Engineer: The target is a DUF1488 domain-containing protein from Hoeflea.

Target sequence: MIAFPNEMRSFDEDAGTFRFSGYDGVMEVRFVLEAPALERLAGLSRSADTKYLDAFDQNRKQIQAAALKAYQRTHKSLIRLTTADF

Starting binder: SILKLDEEQEKILRRAIKEMREEARKNKPEIEELKNSGDDLSEKDFDFFSKLQSSFYKILASQPGDTKDLIQKVFKLSKKEFLELMLEYIN

In silico complex, binder last:
């Protein structure tokens, strides 16, 4: 049972990744979402003007579903989500 | 308050905030700054917020009494609301 109690996320432009957290009870589970996975999910073209955080917010439901699935499979406390997870 | 707490839940919350008090006082300037920032956090600010939130959830879950419903209510707080809660006992 993992919850996503808040909508906080950050984008690391240098790494090309997003960070967010879920909680299994009181245990923090950290997720790292690769930008190419979001681009594919959102149908985005790679460009200088791409609004990655808006795309994250608009696709939050699918991102959280993939995060849940990956957590159920591995039970790790730090999980990287790639295109293969969507 | 936006939390609809009964008297027992209010007591549990106050005990948890009291336990968090030293950490909140130590980090008061950073908490104040983060409370007033937008939702597009830097990686550093995200890590700080997540650690603060995780610490509070652990303290809350450790309190005597039935904490499950209270924890769910605290889960639903916004960043600003959560940080306002953290600052309540400093002053």
């Amino acid at each position: 049972m993992i919850a996503f109690p808040n909508e906080m996320r950050s984008f690391d432009e240098d790494a090309g990744t997003f960070r967010f957290s879920g909680y299994d009870g009181v245990m923090e589970v950290r997720f790292v979402l690769e930008a190419p996975a979001l681009e594919r999910l959102a149908g985005l073209s790679r460009s200088a003007d791409t609004k990655y955080l808006d795309a994250f917010d608009q696709n939050r439901k699918q991102i959280q579903a993939a995060a849940l699935k990956a957590y159920q499979r591995t039970h790790k406390s730090l999980i990287r989500l790639t295109t293969a997870d969507f | 308050s936006i939390l609809k707490l009964d008297e027992e839940q209010e007591k549990i919350l106050r005990r948890a905030i009291k336990e968090m008090r030293e950490e909140a006082r130590k980090n008061k300037p950073e908490i104040e700054e983060l409370k007033n920032s937008g939702d597009d956090l830097s990686e550093k600010d995200f890590d700080f917020f997540s650690k603060l939130q995780s610490s509070f959830y652990k303290i809350l879950a450790s309190q005597p009494g039935d904490t499950k419903d209270l924890i769910q209510k605290v889960f639903k707080l916004s960043k600003k609301e959560f940080l306002e809660l953290m600052l309540e006992y400093i002053n």

All structures and binding effects here are computed predictions, with no experimental measurement behind them.

The first trial changes binder glutamate 43 to alanine and phenylalanine 75 to methionine. What happens?

Analyst: The starting binder has no reliable placement, so its contacts are unknown. The variant is a far better predicted binder and becomes the running best. Ala43, in helix 2, makes a backbone hydrogen bond to target Ser10 and rests against Asp12 and Arg19. Met75, in helix 3, lies on target Pro5, Tyr23 and Val26. Removing an acid near Asp12 may help, as may fitting a flexible side chain to a nonpolar patch, but the effects cannot be separated.

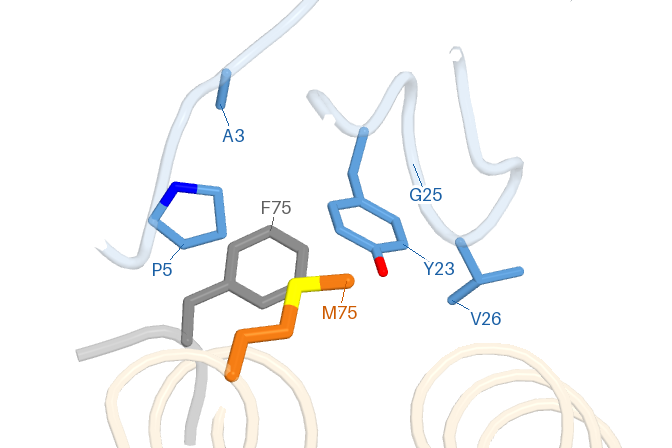
Phenylalanine 75 to methionine near target Pro5, Tyr23 and Val26, with the old side chain gray, the new one orange and target residues blue. In every panel, a dashed line is a polar contact in that particular model; the description keeps to bonds found in a majority of the models.

Engineer: With both kept, what about aspartate 40 to glutamate and isoleucine 71 to alanine?

Analyst: Loop residue Asp40 forms a salt bridge with target Arg9 and touches target Leu53, while Ile71 meets target Val26. The pair is predicted to weaken binding greatly. Glu40 loses the bridge, Ala71 makes no lasting contact, and binder Ala43 loses its hydrogen bond. The longer acid may fit poorly, and alanine is probably too short to reach.

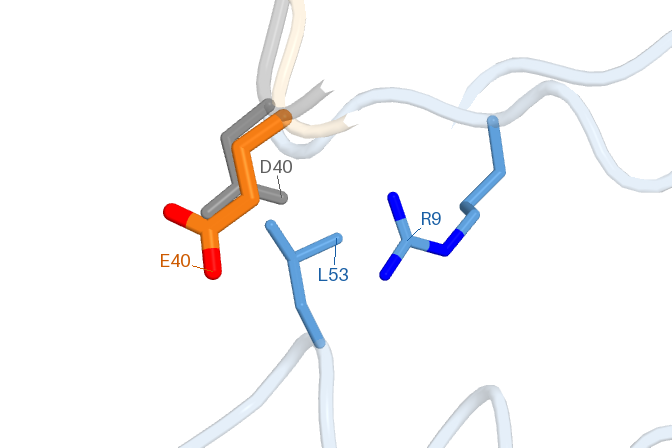
Aspartate 40 to glutamate, with target Arg9 and Leu53.

Engineer: Suppose aspartate 40 to glutamate comes with leucine 41 to serine instead.

Analyst: Beside Asp40's salt bridge, Leu41 touches target Met8 and makes a backbone hydrogen bond to Ser10. This is a much poorer predicted binder than the running best. The bridge goes again, Ser41 only brushes the target, and binder residues 41 to 43 lose their backbone bonds to Ser10, suggesting a loosened loop.

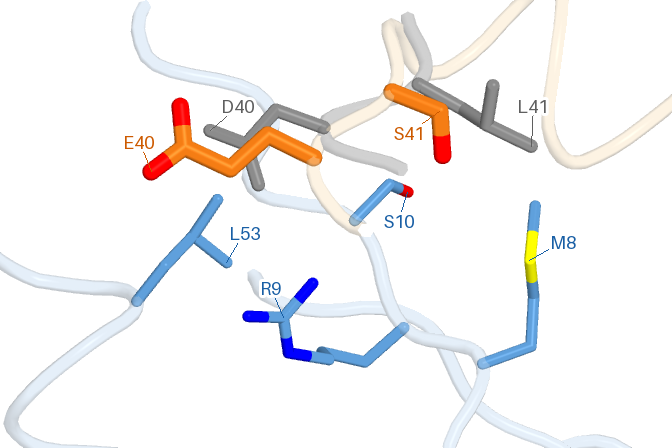
Leucine 41 to serine and aspartate 40 to glutamate, with target Met8, Arg9, Ser10 and Leu53.

Engineer: And leucine 41 to valine with aspartate 47 to tyrosine?

Analyst: Leu41 holds target Met8 and Ser10, and Asp47 pairs with target Arg19 and Arg30. Predicted binding weakens. Val41 still reaches Met8 and Tyr47 leans on Arg30, but the salt bridges from binder positions 40 and 47 vanish, along with the backbone bonds to Ser10. Tyrosine cannot supply the lost charge, and valine's branching near the backbone may distort the loop.

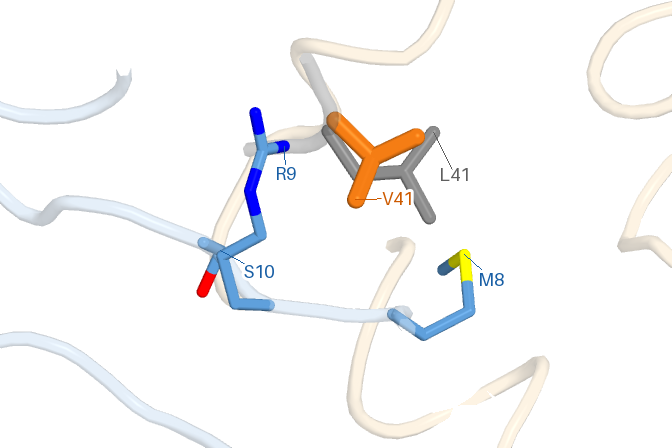
Leucine 41 to valine, with target Met8, Arg9 and Ser10.

Engineer: How do aspartate 40 to asparagine and glutamine 53 to arginine fare?

Analyst: Asp40 contacts target Arg9 and Leu53, while Gln53 only grazes target Asn6 and Tyr23. The result is a better predicted binder, and both mutations join the running best. Asn40 hydrogen-bonds to the backbone of target Phe11 and lies against Phe11 and Leu53. Binder Arg53 hydrogen-bonds to Asn6 and Tyr23, probably helped by its reach. Binder Ser54 gains a bond to target Glu28, and Met75 a backbone bond to target Asn6. Together these seem to outweigh the loss of the backbone bonds to target Ser10.

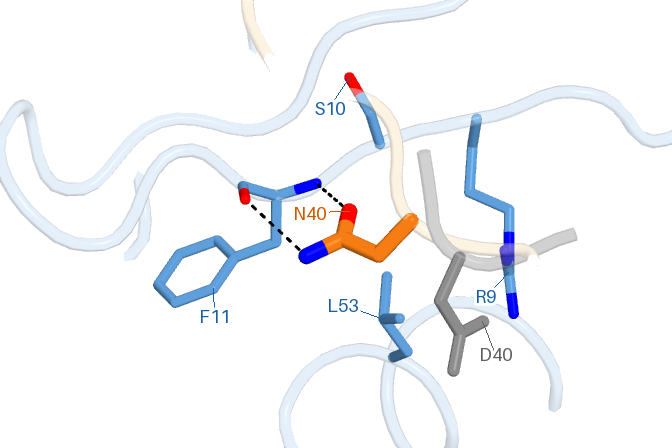
Aspartate 40 to asparagine, with target Arg9, Ser10, Phe11 and Leu53.

Engineer: What follows from arginine 53 to histidine and methionine 75 to glutamate?

Analyst: Both old residues engage target Asn6 and Tyr23, and Met75 also covers target Pro5 and Val26. Binding is predicted to be far weaker. His53 touches Pro5 and Tyr23 without arginine's hydrogen bonds, and Glu75 retains only Pro5. Histidine may be too short, and a charge likely suits this nonpolar patch badly.

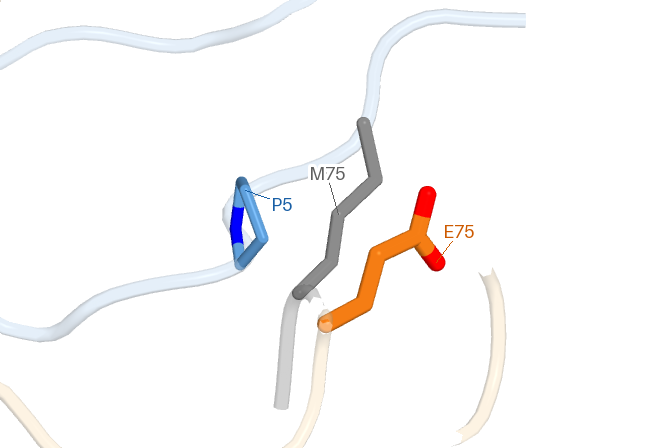
Methionine 75 to glutamate beside target Pro5, with the old binder laid onto the new pose.

Engineer: What about lysine 51 to aspartate and lysine 68 to glutamate?

Analyst: Lys51 hardly reaches target Arg30, and Lys68 has no persistent contact. Predicted binding is essentially unchanged, so the running best stays. Asp51 forms a salt bridge with Arg30 but sits near the like charge of target Glu28, which loses its hydrogen bonds from binder Ser50 and Ser54. Gain and cost may cancel.

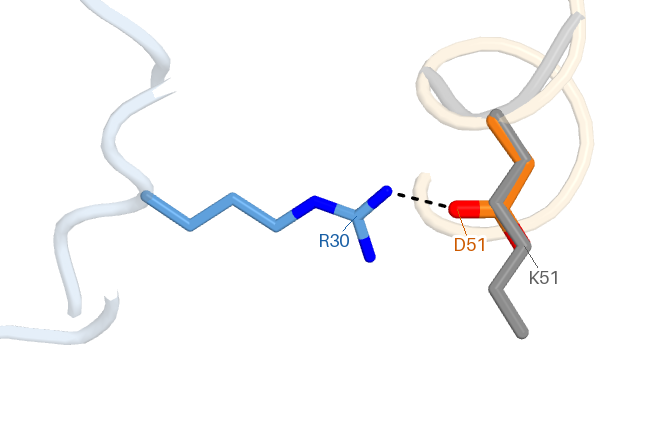
Lysine 51 to aspartate, with target Arg30.

Engineer: Then phenylalanine 46 to isoleucine and serine 50 to histidine?

Analyst: In helix 2, Phe46 nestles against target Met8, Arg19 and Phe20, and Ser50 hydrogen-bonds to target Glu28. The variant is a far poorer predicted binder, with no dependable placement from which to read contacts. Losing the broad ring, crowding the serine's site, or both could be responsible.

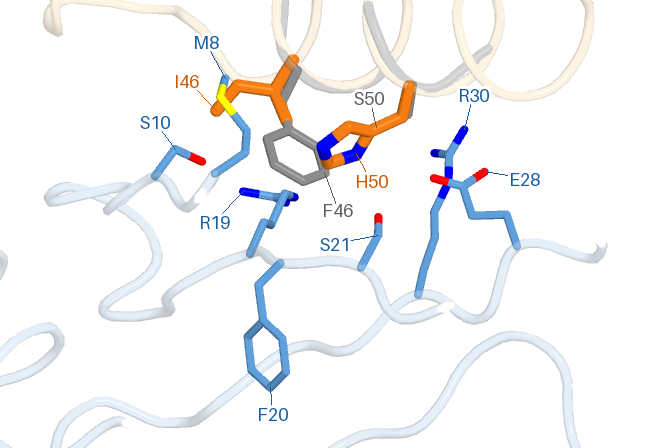
Phenylalanine 46 to isoleucine and serine 50 to histidine, laid onto the earlier design's pose near target Met8, Arg19, Phe20 and Glu28.

Engineer: How about aspartate 39 to glutamine with tyrosine 57 to valine?

Analyst: Asp39 makes a salt bridge with target Arg9, and Tyr57 spans target Tyr23 and Val26. These mutations are predicted to weaken binding. Gln39 has a backbone hydrogen bond to Arg9 in place of the bridge, Val57 reaches only Val26, and binder Arg53 and Ser54 lose their hydrogen bonds. Both the missing charge and the missing ring plausibly matter.

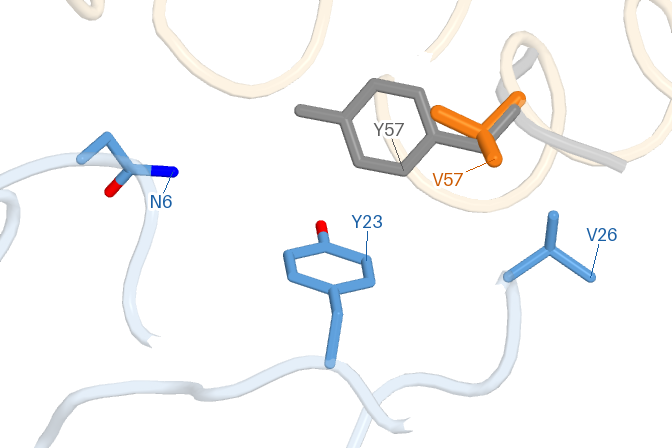
Tyrosine 57 to valine, with target Asn6, Tyr23 and Val26.

Engineer: What do arginine 53 to phenylalanine and leucine 77 to lysine do?

Analyst: Arg53 bonds to target Asn6 and Tyr23, while Leu77 merely skims Asn6. Predicted binding drops sharply. Phe53 lies against target Pro5, Asn6 and Tyr23, but its ring cannot replace the hydrogen bonds, and Lys77 stays peripheral. Binder Ser50 and Ser54 also lose their bonds to target Glu28. Packing alone seems a poor substitute for these polar contacts.

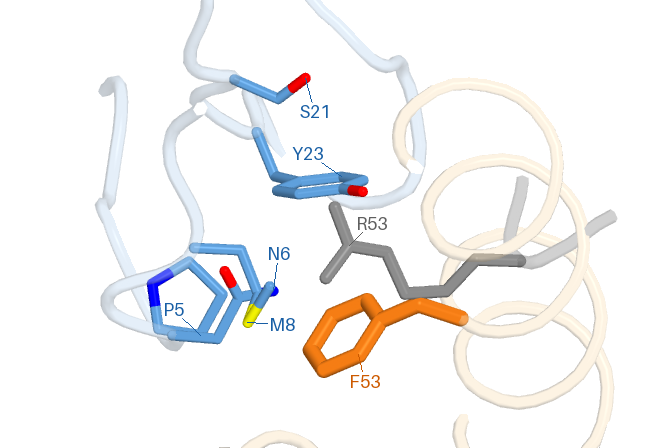
Arginine 53 to phenylalanine, with target Pro5, Asn6 and Tyr23.

Engineer: And asparagine 40 to aspartate with lysine 76 to tyrosine?

Analyst: Asn40 engages target Phe11 and Leu53, and Lys76 touches target Pro5. This is a poorer predicted binder. Tyr76 keeps Pro5, but Asp40 holds only Leu53, perhaps because its side chain cannot donate a hydrogen bond to Phe11. Some backbone bonds to target Ser10 return, while binder Arg53 loses its bond to target Tyr23 and Met75 its bond to target Asn6.

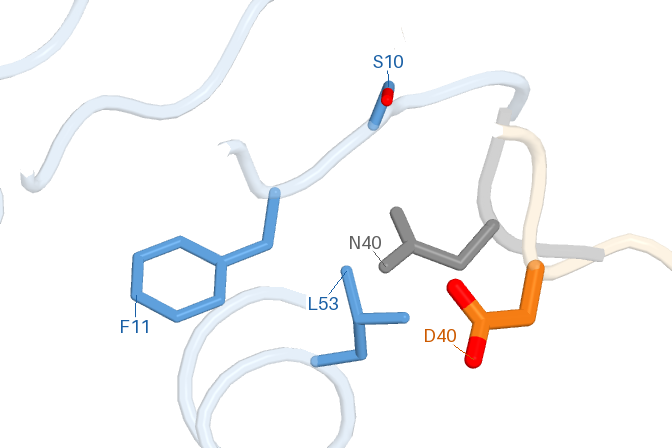
Asparagine 40 to aspartate, with target Ser10, Phe11 and Leu53.

Engineer: Suppose phenylalanine 46 to isoleucine is paired with lysine 76 to valine.

Analyst: Phe46 sits on target Met8, Arg19 and Phe20, and Lys76 on target Pro5. The pair is predicted to weaken binding severely, and no trustworthy arrangement emerges. Both trials with Ile46 end this way, which points to the ring's importance, although neither isolates it.

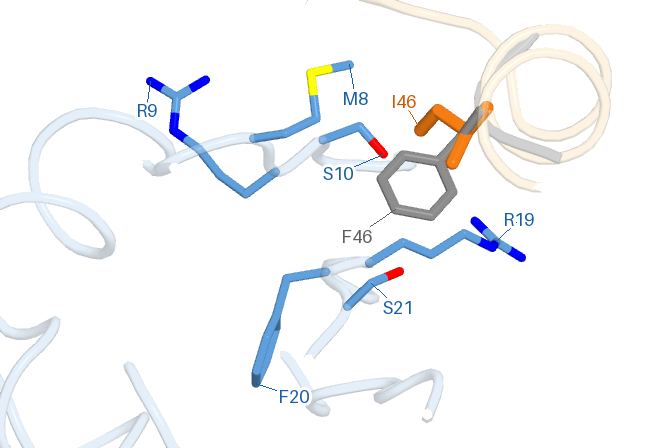
Phenylalanine 46 to isoleucine, laid onto the earlier design's pose near target Met8, Arg19 and Phe20.

Engineer: What of asparagine 40 to histidine and lysine 58 to tryptophan?

Analyst: Asn40 bonds to the backbone of target Phe11, and Lys58 just brushes target Val26. Predicted binding is weaker. His40 touches target Phe11 and Leu53 without that bond, and Trp58 settles on Val26. Binder Ala61 loses Val26, and Arg53 its bond to target Asn6. The larger rings may displace as much as they add.

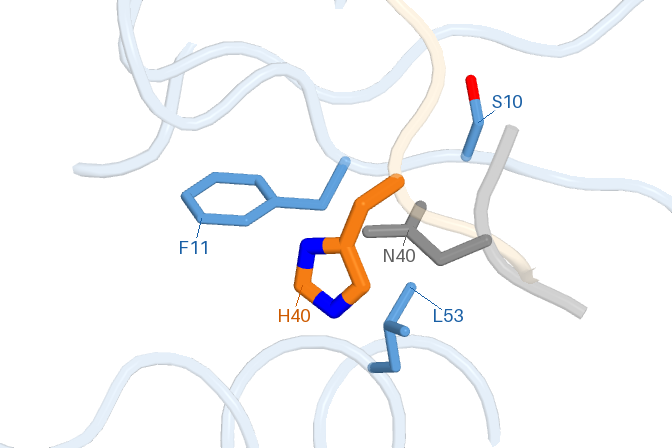
Asparagine 40 to histidine, with target Ser10, Phe11 and Leu53.

Engineer: And phenylalanine 49 to leucine with lysine 58 to serine?

Analyst: Phe49 presses on target Met8, while Lys58 has only its faint contact with target Val26. The outcome is a much poorer predicted binder that cannot be placed with confidence. Lost aromatic packing on Met8 is a plausible cause, though serine could also destabilize helix 2.

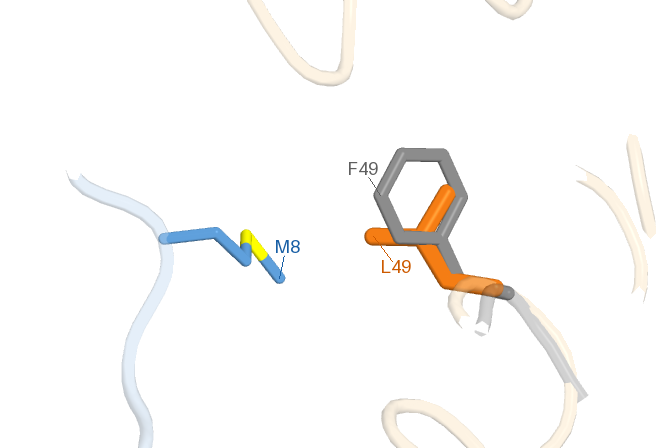
Phenylalanine 49 to leucine, laid onto the earlier design's pose beside target Met8.

Engineer: How about asparagine 40 to leucine and isoleucine 71 to leucine?

Analyst: Asn40 contacts target Phe11 and Leu53, and Ile71 rests on target Val26. The mutations are predicted to strengthen binding, and both enter the running best. Leu40 lies against target Phe11 and Glu13, while Leu71 scarcely meets Val26. Binder Asp39 gains a backbone-to-backbone hydrogen bond with Phe11 and contact with Leu53, and binder Leu41 shifts from target Met8 to Ser10. The loop may be better seated, although binder Arg53 and Ser54 each lose a hydrogen bond. The His40 variant shows similar loop shifts, however, so these do not fully explain the gain.

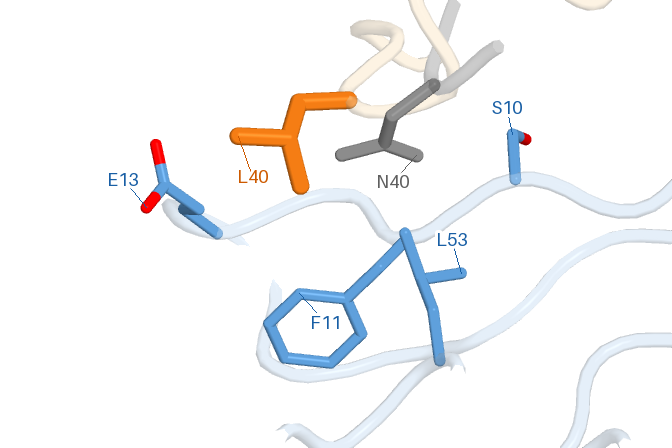
Asparagine 40 to leucine, with target Ser10, Phe11, Glu13 and Leu53.

Engineer: What happens with aspartate 39 to glutamate and lysine 58 to alanine?

Analyst: Asp39 engages target Arg9, Phe11 and Leu53, and Lys58 now rests on target Val26. The variant is a poorer predicted binder. Glu39 preserves aspartate's contacts, but Ala58 loses touch with the target. Binder Ser50 loses a hydrogen bond to target Arg30, while Ser54 trades packing for a bond with target Glu28. Uncovering Val26 may contribute, though a cost from the longer acid remains possible.

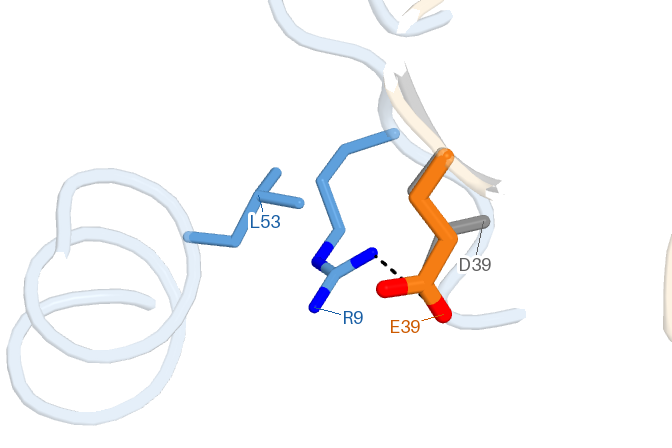
Aspartate 39 to glutamate, with target Arg9 and Leu53.

Engineer: And leucine 40 to asparagine with serine 54 to threonine?

Analyst: Leu40 touches target Phe11 and Glu13, and Ser54 touches target Glu28. Predicted binding stays about level, and neither mutation is kept. Thr54 holds Glu28 and adds packing and a hydrogen bond with target Tyr23. Asn40 makes only glancing contacts, and binder Leu41 and Ala43 lose backbone bonds to target Phe11 and Asp12. Gains along the helix may offset a looser loop.

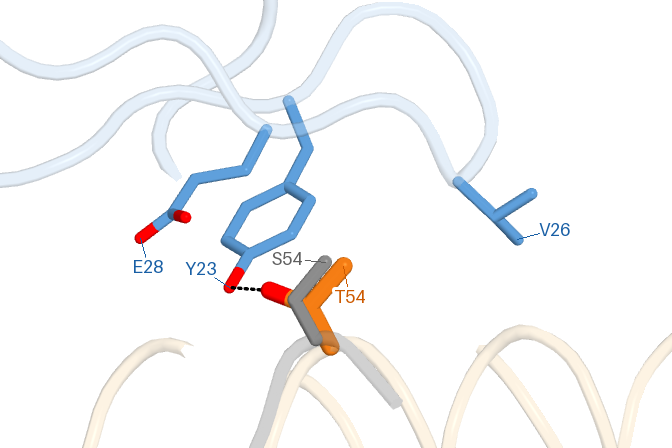
Serine 54 to threonine, with target Tyr23, Val26 and Glu28.

Engineer: Which design is best overall?

Analyst: The one carrying aspartate 40 to leucine, glutamate 43 to alanine, glutamine 53 to arginine, isoleucine 71 to leucine and phenylalanine 75 to methionine. It is a far better predicted binder than the start, with a confidently modelled interface.

Final sequence: SILKLDEEQEKILRRAIKEMREEARKNKPEIEELKNSGDLLSAKDFDFFSKLRSSFYKILASQPGDTKDLLQKVMKLSKKEFLELMLEYIN

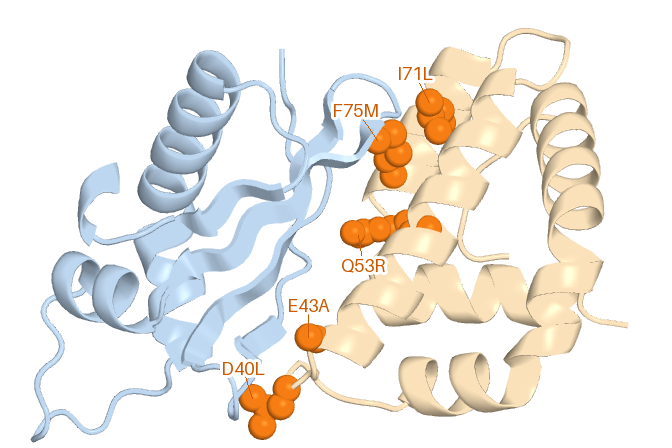
The whole final complex, with the target pale blue, the binder pale orange and side chains that differ from the start as orange spheres.

Engineer: What does this target want from a binder?

Analyst: The mutations come in pairs, so preferences at single positions are inferences. The predictions favor a binder loop whose backbone bonds to the target around Ser10 to Asp12. Binder Asp39 pairs with target Arg9, leucines at 40 and 41 provide packing, and a small alanine follows at 43.

Along helix 2, they favor phenylalanines at 46 and 49 over target Met8, an acid at 47 facing target Arg30, and small hydroxyl side chains at 50 and 54 beside target Glu28. Around target Tyr23, they favor a long hydrogen-bond donor at binder position 53, an aromatic ring at 57 and a flexible nonpolar methionine at 75. Binder Lys58 and Lys79 add packing on target Val26 and Met8, respectively.

The predictions argue against replacing the binder's rings at 46, 49 or 57 with smaller aliphatic groups, placing an acid at 40 or 75, shortening Leu41, or exchanging Arg53 for a ring. An added salt bridge may also bring no predicted gain when it puts an acid beside target Glu28.